# Designing a minibinder against SecA

How does a small protein cover a greasy patch while satisfying the charges and backbone groups around it? This site on the protein translocase subunit SecA, from Pseudomonadota, combines a largely hydrophobic helix face, a strand available for hydrogen bonding, and a rim of acidic and basic side chains.

Target sequence: MVNIINAMEPEIEKLSDEELKGKTAEFRARLEKGEVLENLIPEAFAVVREASKRVFGMRHFDVQLLGGMVLNERCIAEMRTGEGKTLTATLPAYLNALTGKGVHVVTVNDYLAQRDAENNRPLFEFLGLTVGINLPGMPAPAKREAYAADITYGTNNEYGFD

Starting 83-residue minibinder: GRRRILKLVFEFESGETATVRIVRRDGEVTIELIRADASDRNRRFVERIAGRFADVMRNSDDFDDFFDDDDDEPVMIIRVLDN

This is the structural model for those sequences.
Amino acid sequence: MVNIINAMEPEIEKLSDEELKGKTAEFRARLEKGEVLENLIPEAFAVVREASKRVFGMRHFDVQLLGGMVLNERCIAEMRTGEGKTLTATLPAYLNALTGKGVHVVTVNDYLAQRDAENNRPLFEFLGLTVGINLPGMPAPAKREAYAADITYGTNNEYGFD
Amino acid sequence: GRRRILKLVFEFESGETATVRIVRRDGEVTIELIRADASDRNRRFVERIAGRFADVMRNSDDFDDFFDDDDDEPVMIIRVLDN
Repeated sequence: MVNIINAMEPEIEKLSDEELKGKTAEFRARLEKGEVLENLIPEAFAVVREASKRVFGMRHFDVQLLGGMVLNERCIAEMRTGEGKTLTATLPAYLNALTGKGVHVVTVNDYLAQRDAENNRPLFEFLGLTVGINLPGMPAPAKREAYAADITYGTNNEYGFD
Repeated sequence: GRRRILKLVFEFESGETATVRIVRRDGEVTIELIRADASDRNRRFVERIAGRFADVMRNSDDFDDFFDDDDDEPVMIIRVLDN
């Protein structure tokens, strides 16, 4: 799988920013036609990696690509190191956001929910997705707006309550 | 050849746990099972995932760049969910 993702890189690198953003609509159309989400993994991860290179100057390492695949196998994977864990999580978050059902990214506290959402917002918005943050004490209209996003960050307490 | 270590900590919903260190030195990769308080089924899952990480670490051109100067032993915590 990692080798397949890396083999796509020369072709994905040739895409303009507009073409790369357009992959989200392409993936969604393929899902609507019945393609299974798992078939999209190599291409979707290659797209996220290229977007991260353009937006942040950060290319996912091979172990981060594998970490993203492990997360997608109904696991929650967290890096204990500072900046590396948030980049790994972008891979399954993007993939699962393609379904249109909304993705909830769970953090240990509200500070991390805000930090990770704002750090990753440029990447997800570059790819045509919306990002929400669910915080304690938010008015119900604001919570509904956050949950309407393609990807919503928050803590277990807020998700368990809602 | 610098010695690089990736630590995987598995936490199952059953309460079972396992800890694996994947060590690369001089192009060689070894898997060290540090702790496995897990059933045979969950232990086989741990070994399968650790094997996939070892294969990637063995074949990766970017492996040394993954490590920070300040973090010689990054930890990935893998919480395994039931269906």

All complexes here are computed models, so every binding outcome is a prediction and not a measurement.

In the starting model, the binder's first helix lays I49, F53 and V56 across target V63, L66 and V70. Its second helix sits by target F61, and its fourth strand pairs with the target backbone between R74 and R80. Each candidate is made from the best design so far, the incumbent, and compared with it.

1. What does D62->M do in the binder's second helix? It is expected to hurt. The aspartate forms a salt bridge with target R59, touches F61 and hydrogen-bonds to the backbone of the target's own D62. Methionine removes a close approach between two acids but cannot form the salt bridge, and the candidate has no reliable modelled placement.

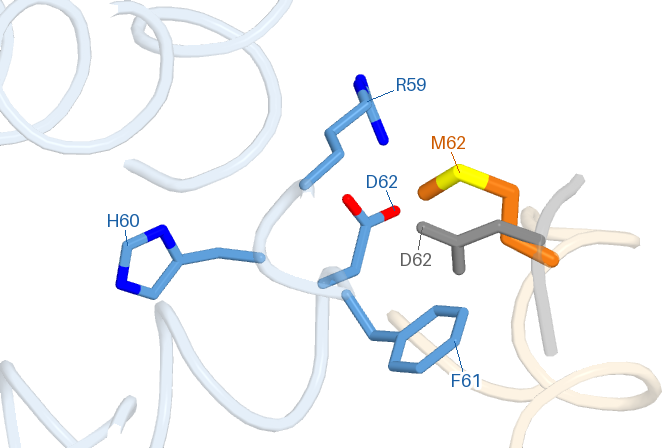
Binder D62->M, with the old side chain gray, the new one orange, and target R59, H60, F61 and D62 blue. Only one of the repeated predictions is pictured each time, with dashes for its possible hydrogen bonds; the text counts only contacts that most of the models share.

2. How does D65->S fare, a turn along the same helix? Predicted binding is essentially unchanged, and the incumbent stays. Aspartate and serine both rest against target F61, which suggests that this contact needs no negative charge.

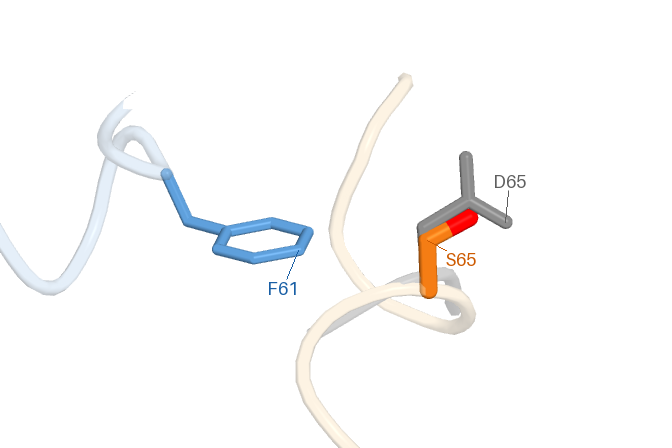
Binder D65->S beside target F61.

3. What about a compact hydrophobic side chain, with D62->V? Predicted affinity decreases. Valine offers neither a charge for target R59 nor a side-chain acceptor for the backbone of target D62. Those losses are a plausible cause, although the modelled complex is too uncertain to show what valine touches.

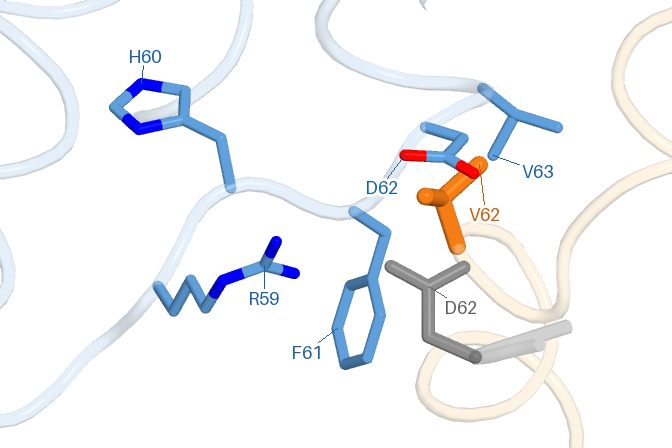
Binder D62->V, laid onto the earlier design's pose, with target R59, H60, F61, D62 and V63.

4. Does shortening a fourth-strand side chain with I77->V matter? Predicted affinity stays about level, so isoleucine remains. The backbone hydrogen bond to target E78 survives, as one might expect when both residues are branched and suit a strand. Valine also touches target R80, with no evident benefit.

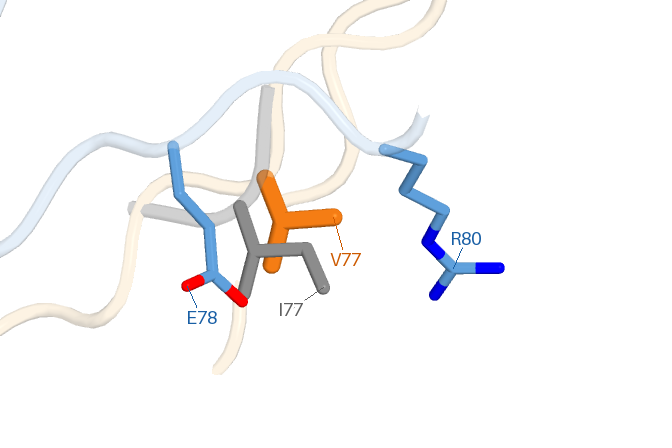
Binder I77->V with target E78 and R80.

5. What happens when V75->E puts an acid on that strand? Predicted binding is about the same, and the substitution is not kept. Glutamate preserves the backbone hydrogen bond to target R80 and trades valine's packing against that arginine for a salt bridge. The new attraction may only repay the lost packing and the cost of taking water away from the charges.

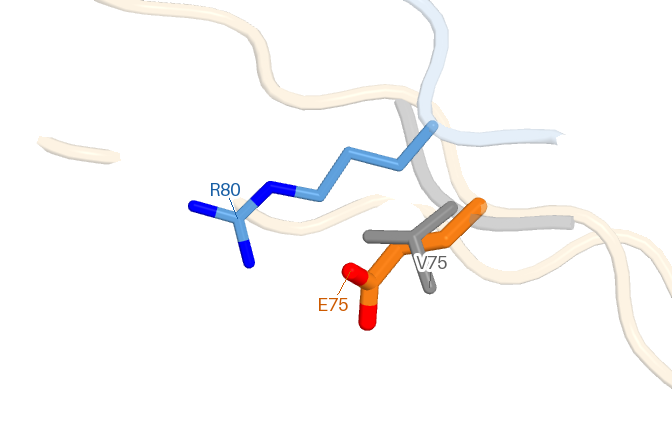
Binder V75->E beside target R80.

6. How does the strand respond to I78->V? This is expected to make little difference, and the incumbent stands. Isoleucine reaches target V70 and C75, whereas the shorter valine reaches only C75. Isoleucine's contact with V70 therefore seems to contribute little.

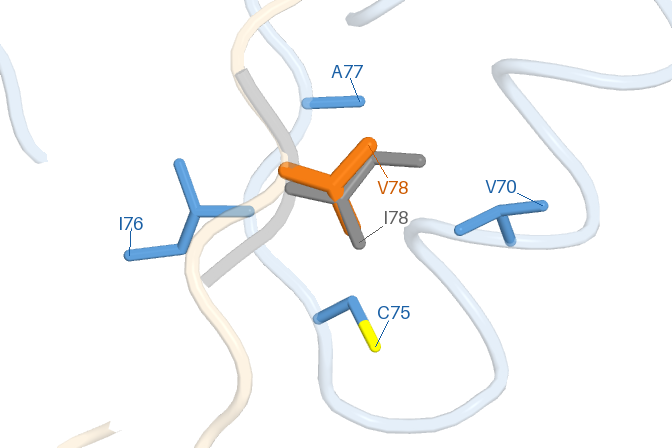
Binder I78->V with target V70, C75, I76 and A77.

7. Is a small polar residue suitable in the second helix, as in D62->S? The candidate is expected to be a weaker binder, and its position on the target is unresolved. Serine can hydrogen-bond, but it is shorter than aspartate and has no charge to pair with target R59. Polarity alone appears insufficient here.

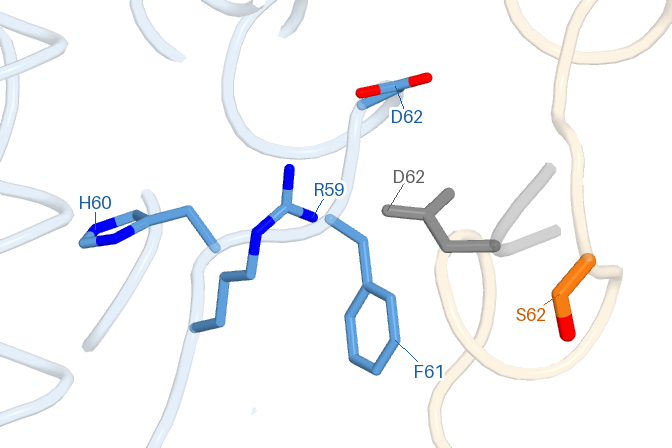
Binder D62->S, laid onto the earlier design's pose, with target R59, H60, F61 and D62.

8. What follows from S60->I, in the loop between the binder's helices? Predicted binding is reduced. Serine lies against target D62 and hydrogen-bonds to it. Isoleucine would present a bulky hydrocarbon to that acid with no hydroxyl to offer, a likely penalty, though no dependable arrangement emerges to confirm it.

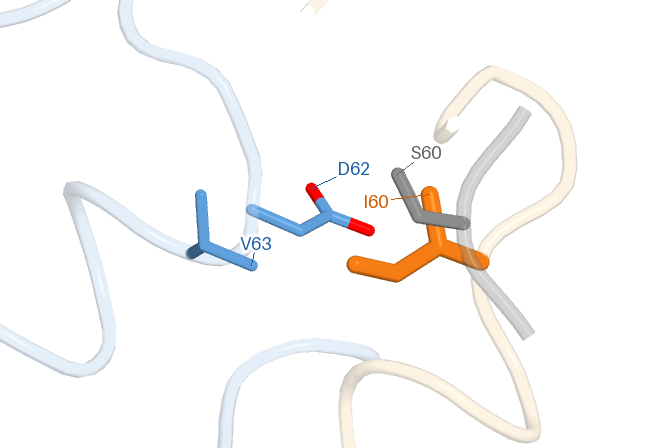
Binder S60->I with target D62 and V63.

9. What is the effect of F53->E in the first helix? It is expected to reduce affinity. Phenylalanine covers target L66 and V70 on the hydrophobic helix face. Glutamate's contacts cannot be assigned with confidence, but replacing the ring presumably gives up that cover and brings a charge to a surface that cannot solvate it.

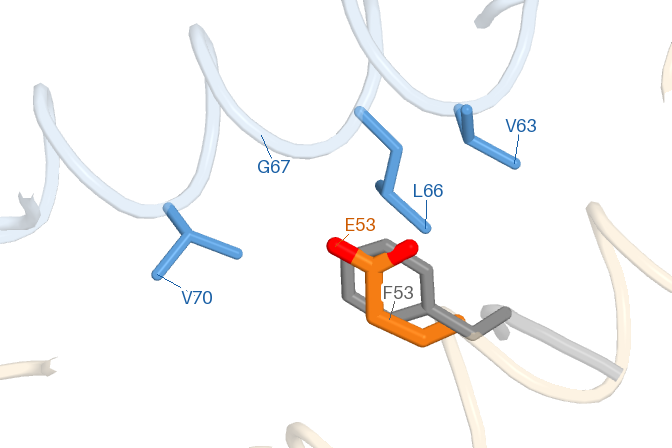
Binder F53->E with target V63, L66, G67 and V70.

10. How does a much larger side chain, V56->W, fare on the same helix? Predicted affinity decreases. Valine fits among target D62, V63 and L66, while the tryptophan candidate finds no convincing fit. The large ring probably crowds the two helices, so being hydrophobic is not enough.

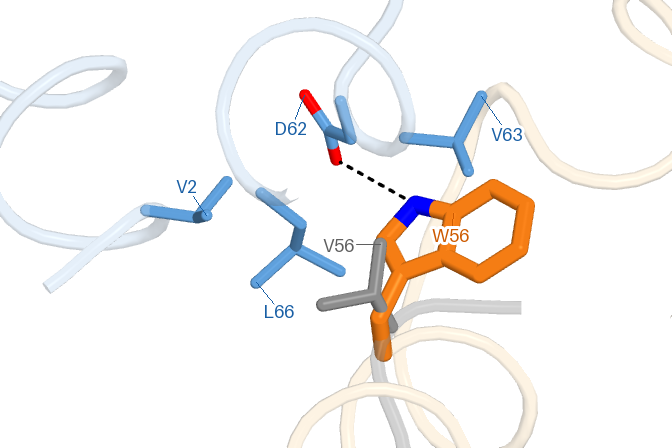
Binder V56->W with target V2, D62, V63 and L66.

11. What does an added hydroxyl, F66->Y, do in the second helix? Predicted binding is improved, and this candidate becomes the incumbent. Tyrosine keeps the ring's contacts with target F61, V63 and Q64 but leaves M79. Binder F53 now also reaches target V63, binder M76 exchanges target M79 for E78, and binder R41 comes near the like-charged target R74. No hydrogen bond from the hydroxyl to the target appears, so the benefit may come from a resettling of the interface.

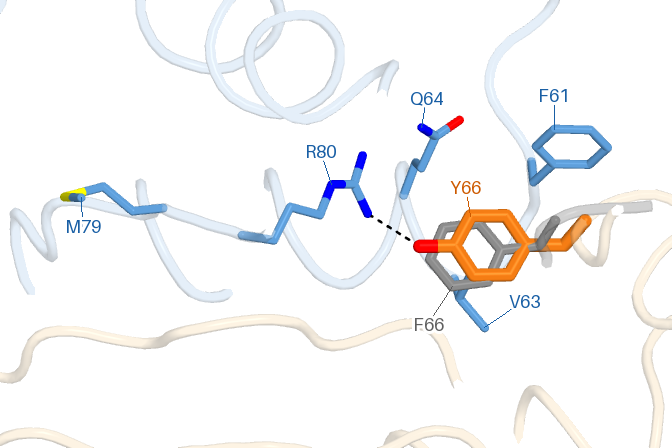
Binder F66->Y with target F61, V63, Q64, M79 and R80.

12. With Y66 in place, what comes of D62->I? The candidate is expected to be a far weaker binder, and the model cannot place it securely. Like methionine, valine and serine, isoleucine cannot form the salt bridge to target R59. Their differing sizes and polarities point to the missing carboxylate, which also accepts the target's backbone hydrogen bond, as the shared problem.

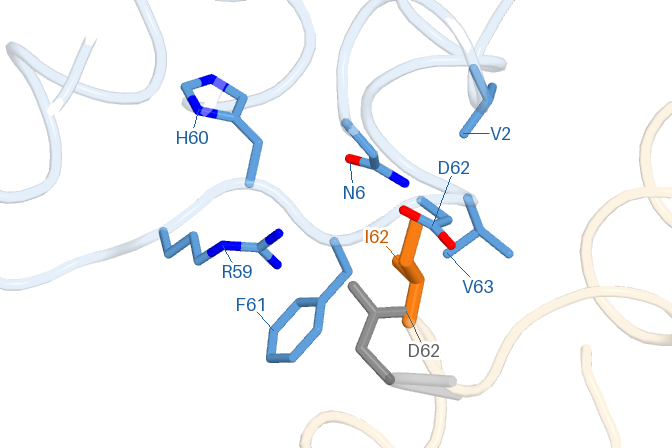
Binder D62->I, laid onto the earlier design's pose, with target V2, N6, R59, H60, F61, D62 and V63.

13. How does an aromatic ring on the fourth strand, I78->F, compare? Predicted affinity increases, and F78 joins Y66 in the incumbent. Isoleucine, which by this stage rests on target I76, gives way to a ring that reaches V70 and L71 on the target helix. Binder M76 gains contact with target V63, while binder I77 loses its packing on target M79 and binder R79 its backbone hydrogen bond to target A77. Since valine made little difference here, the ring plausibly fills hydrophobic space that neither smaller residue occupies well.

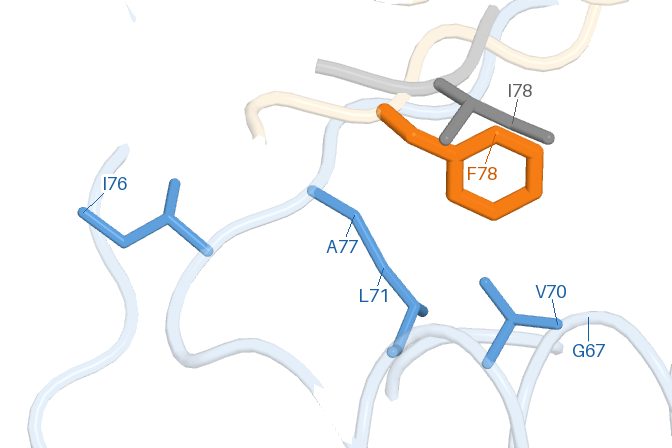
Binder I78->F with target G67, V70, L71, I76 and A77.

14. What does L81->R do in the loop after that strand? It is expected to enhance affinity and is carried forward. In the incumbent, leucine only grazes target R74, whereas arginine lies against it and makes a backbone-to-backbone hydrogen bond. Two arginines might seem bound to repel, but their long side chains can pack while the charged tips remain in water, which may let this loop sit closer.

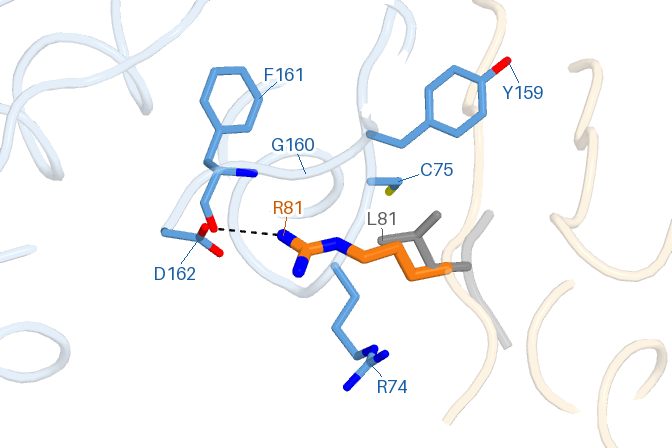
Binder L81->R with target R74, C75, Y159, G160, F161 and D162.

15. Does removing a charge from another binder loop, with E13->S, have an effect? Predicted binding is effectively unchanged, and glutamate stays. Neither residue holds a consistent contact with the target in this comparison, which fits the neutral result.

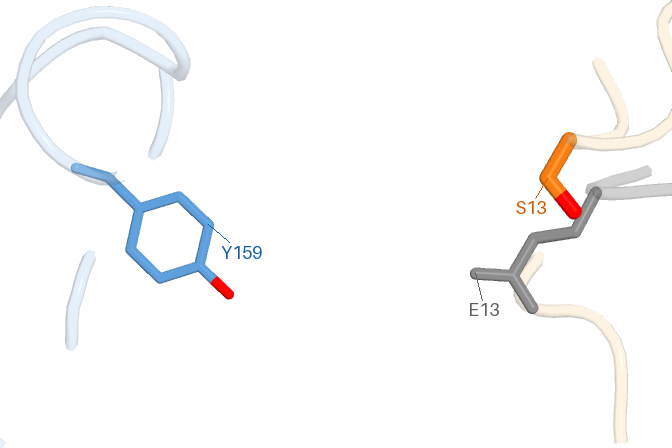
Binder E13->S with target Y159.

16. What about P74->Q, early in the fourth strand? It is expected to help, and the candidate becomes the incumbent. Contacts do not explain this, since neither residue steadily touches the target. Replacing proline restores a backbone NH and frees the chain's geometry, which could favor the strand, but that is conjecture.

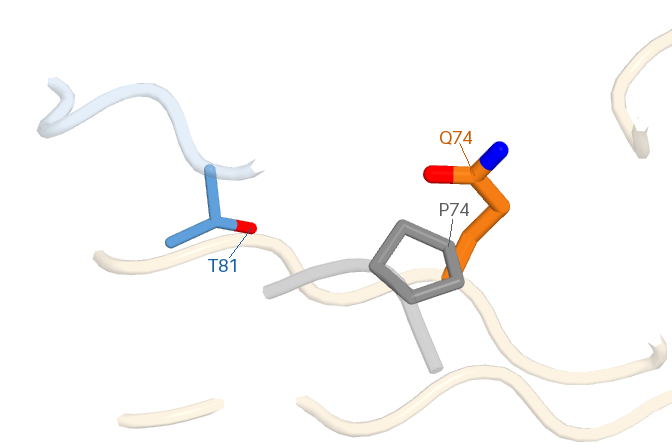
Binder P74->Q with target T81.

17. How does a flexible, unbranched side chain, I77->M, behave in the strand? Predicted affinity is about the same, so isoleucine is retained. In the incumbent it packs against target M79 and shares a backbone hydrogen bond with it, while methionine contacts target R80 instead. Together with the valine result, this suggests that the position tolerates several hydrophobic shapes.

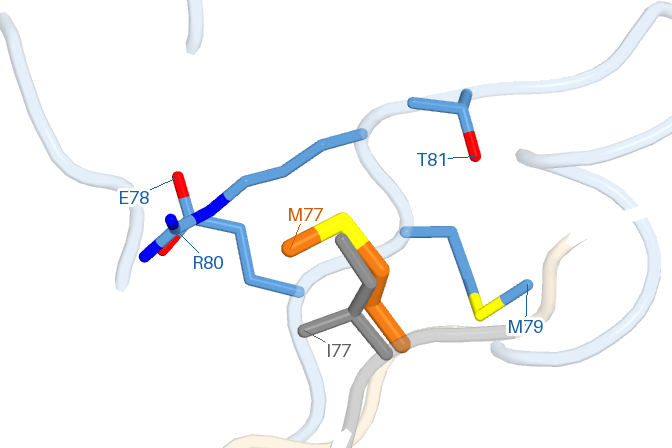
Binder I77->M with target E78, M79, R80 and T81.

The best design overall is candidate 16, which carries F66->Y, P74->Q, I78->F and L81->R. It is expected to be a far stronger binder than the starting design, and its interface is modelled with confidence.

Final sequence: GRRRILKLVFEFESGETATVRIVRRDGEVTIELIRADASDRNRRFVERIAGRFADVMRNSDDFDDYFDDDDDEQVMIFRVRDN

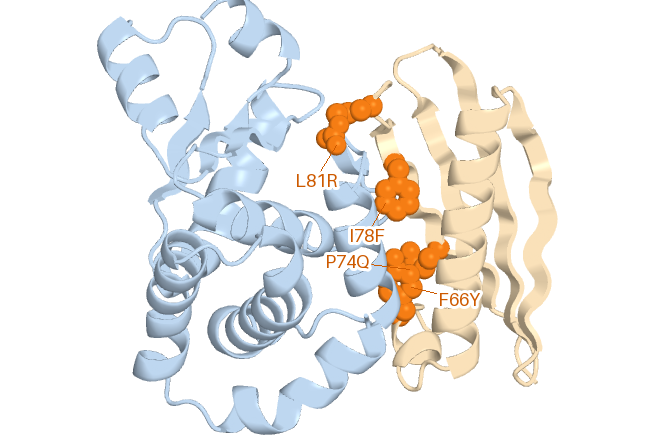
The final complex, with the target pale blue, the binder pale orange, and the side chains that differ from the start as orange spheres.

The predictions favor a binder that covers the target helix from V63 to L71 with well-sized, largely hydrophobic side chains: aromatic rings at binder positions 53, 66 and 78, and a compact valine at 56. Tyrosine is preferred to phenylalanine at 66, and phenylalanine to isoleucine at 78. At one end of this patch, they favor precise polar partners, with binder S60 hydrogen-bonding to target D62 and binder D62 engaging target R59 and the nearby backbone.

Along the target strand, they favor backbone pairing that continues to an arginine at binder position 81, set against target R74. Glutamine is preferred to proline at binder position 74, for reasons that remain unclear, while binder positions 13, 65, 75 and 77 tolerate the substitutions tried. The changes to avoid, by these predictions, are an acid at binder position 53, a very large ring at 56, a bulky hydrophobic residue at 60 and, most consistently, loss of the aspartate at 62.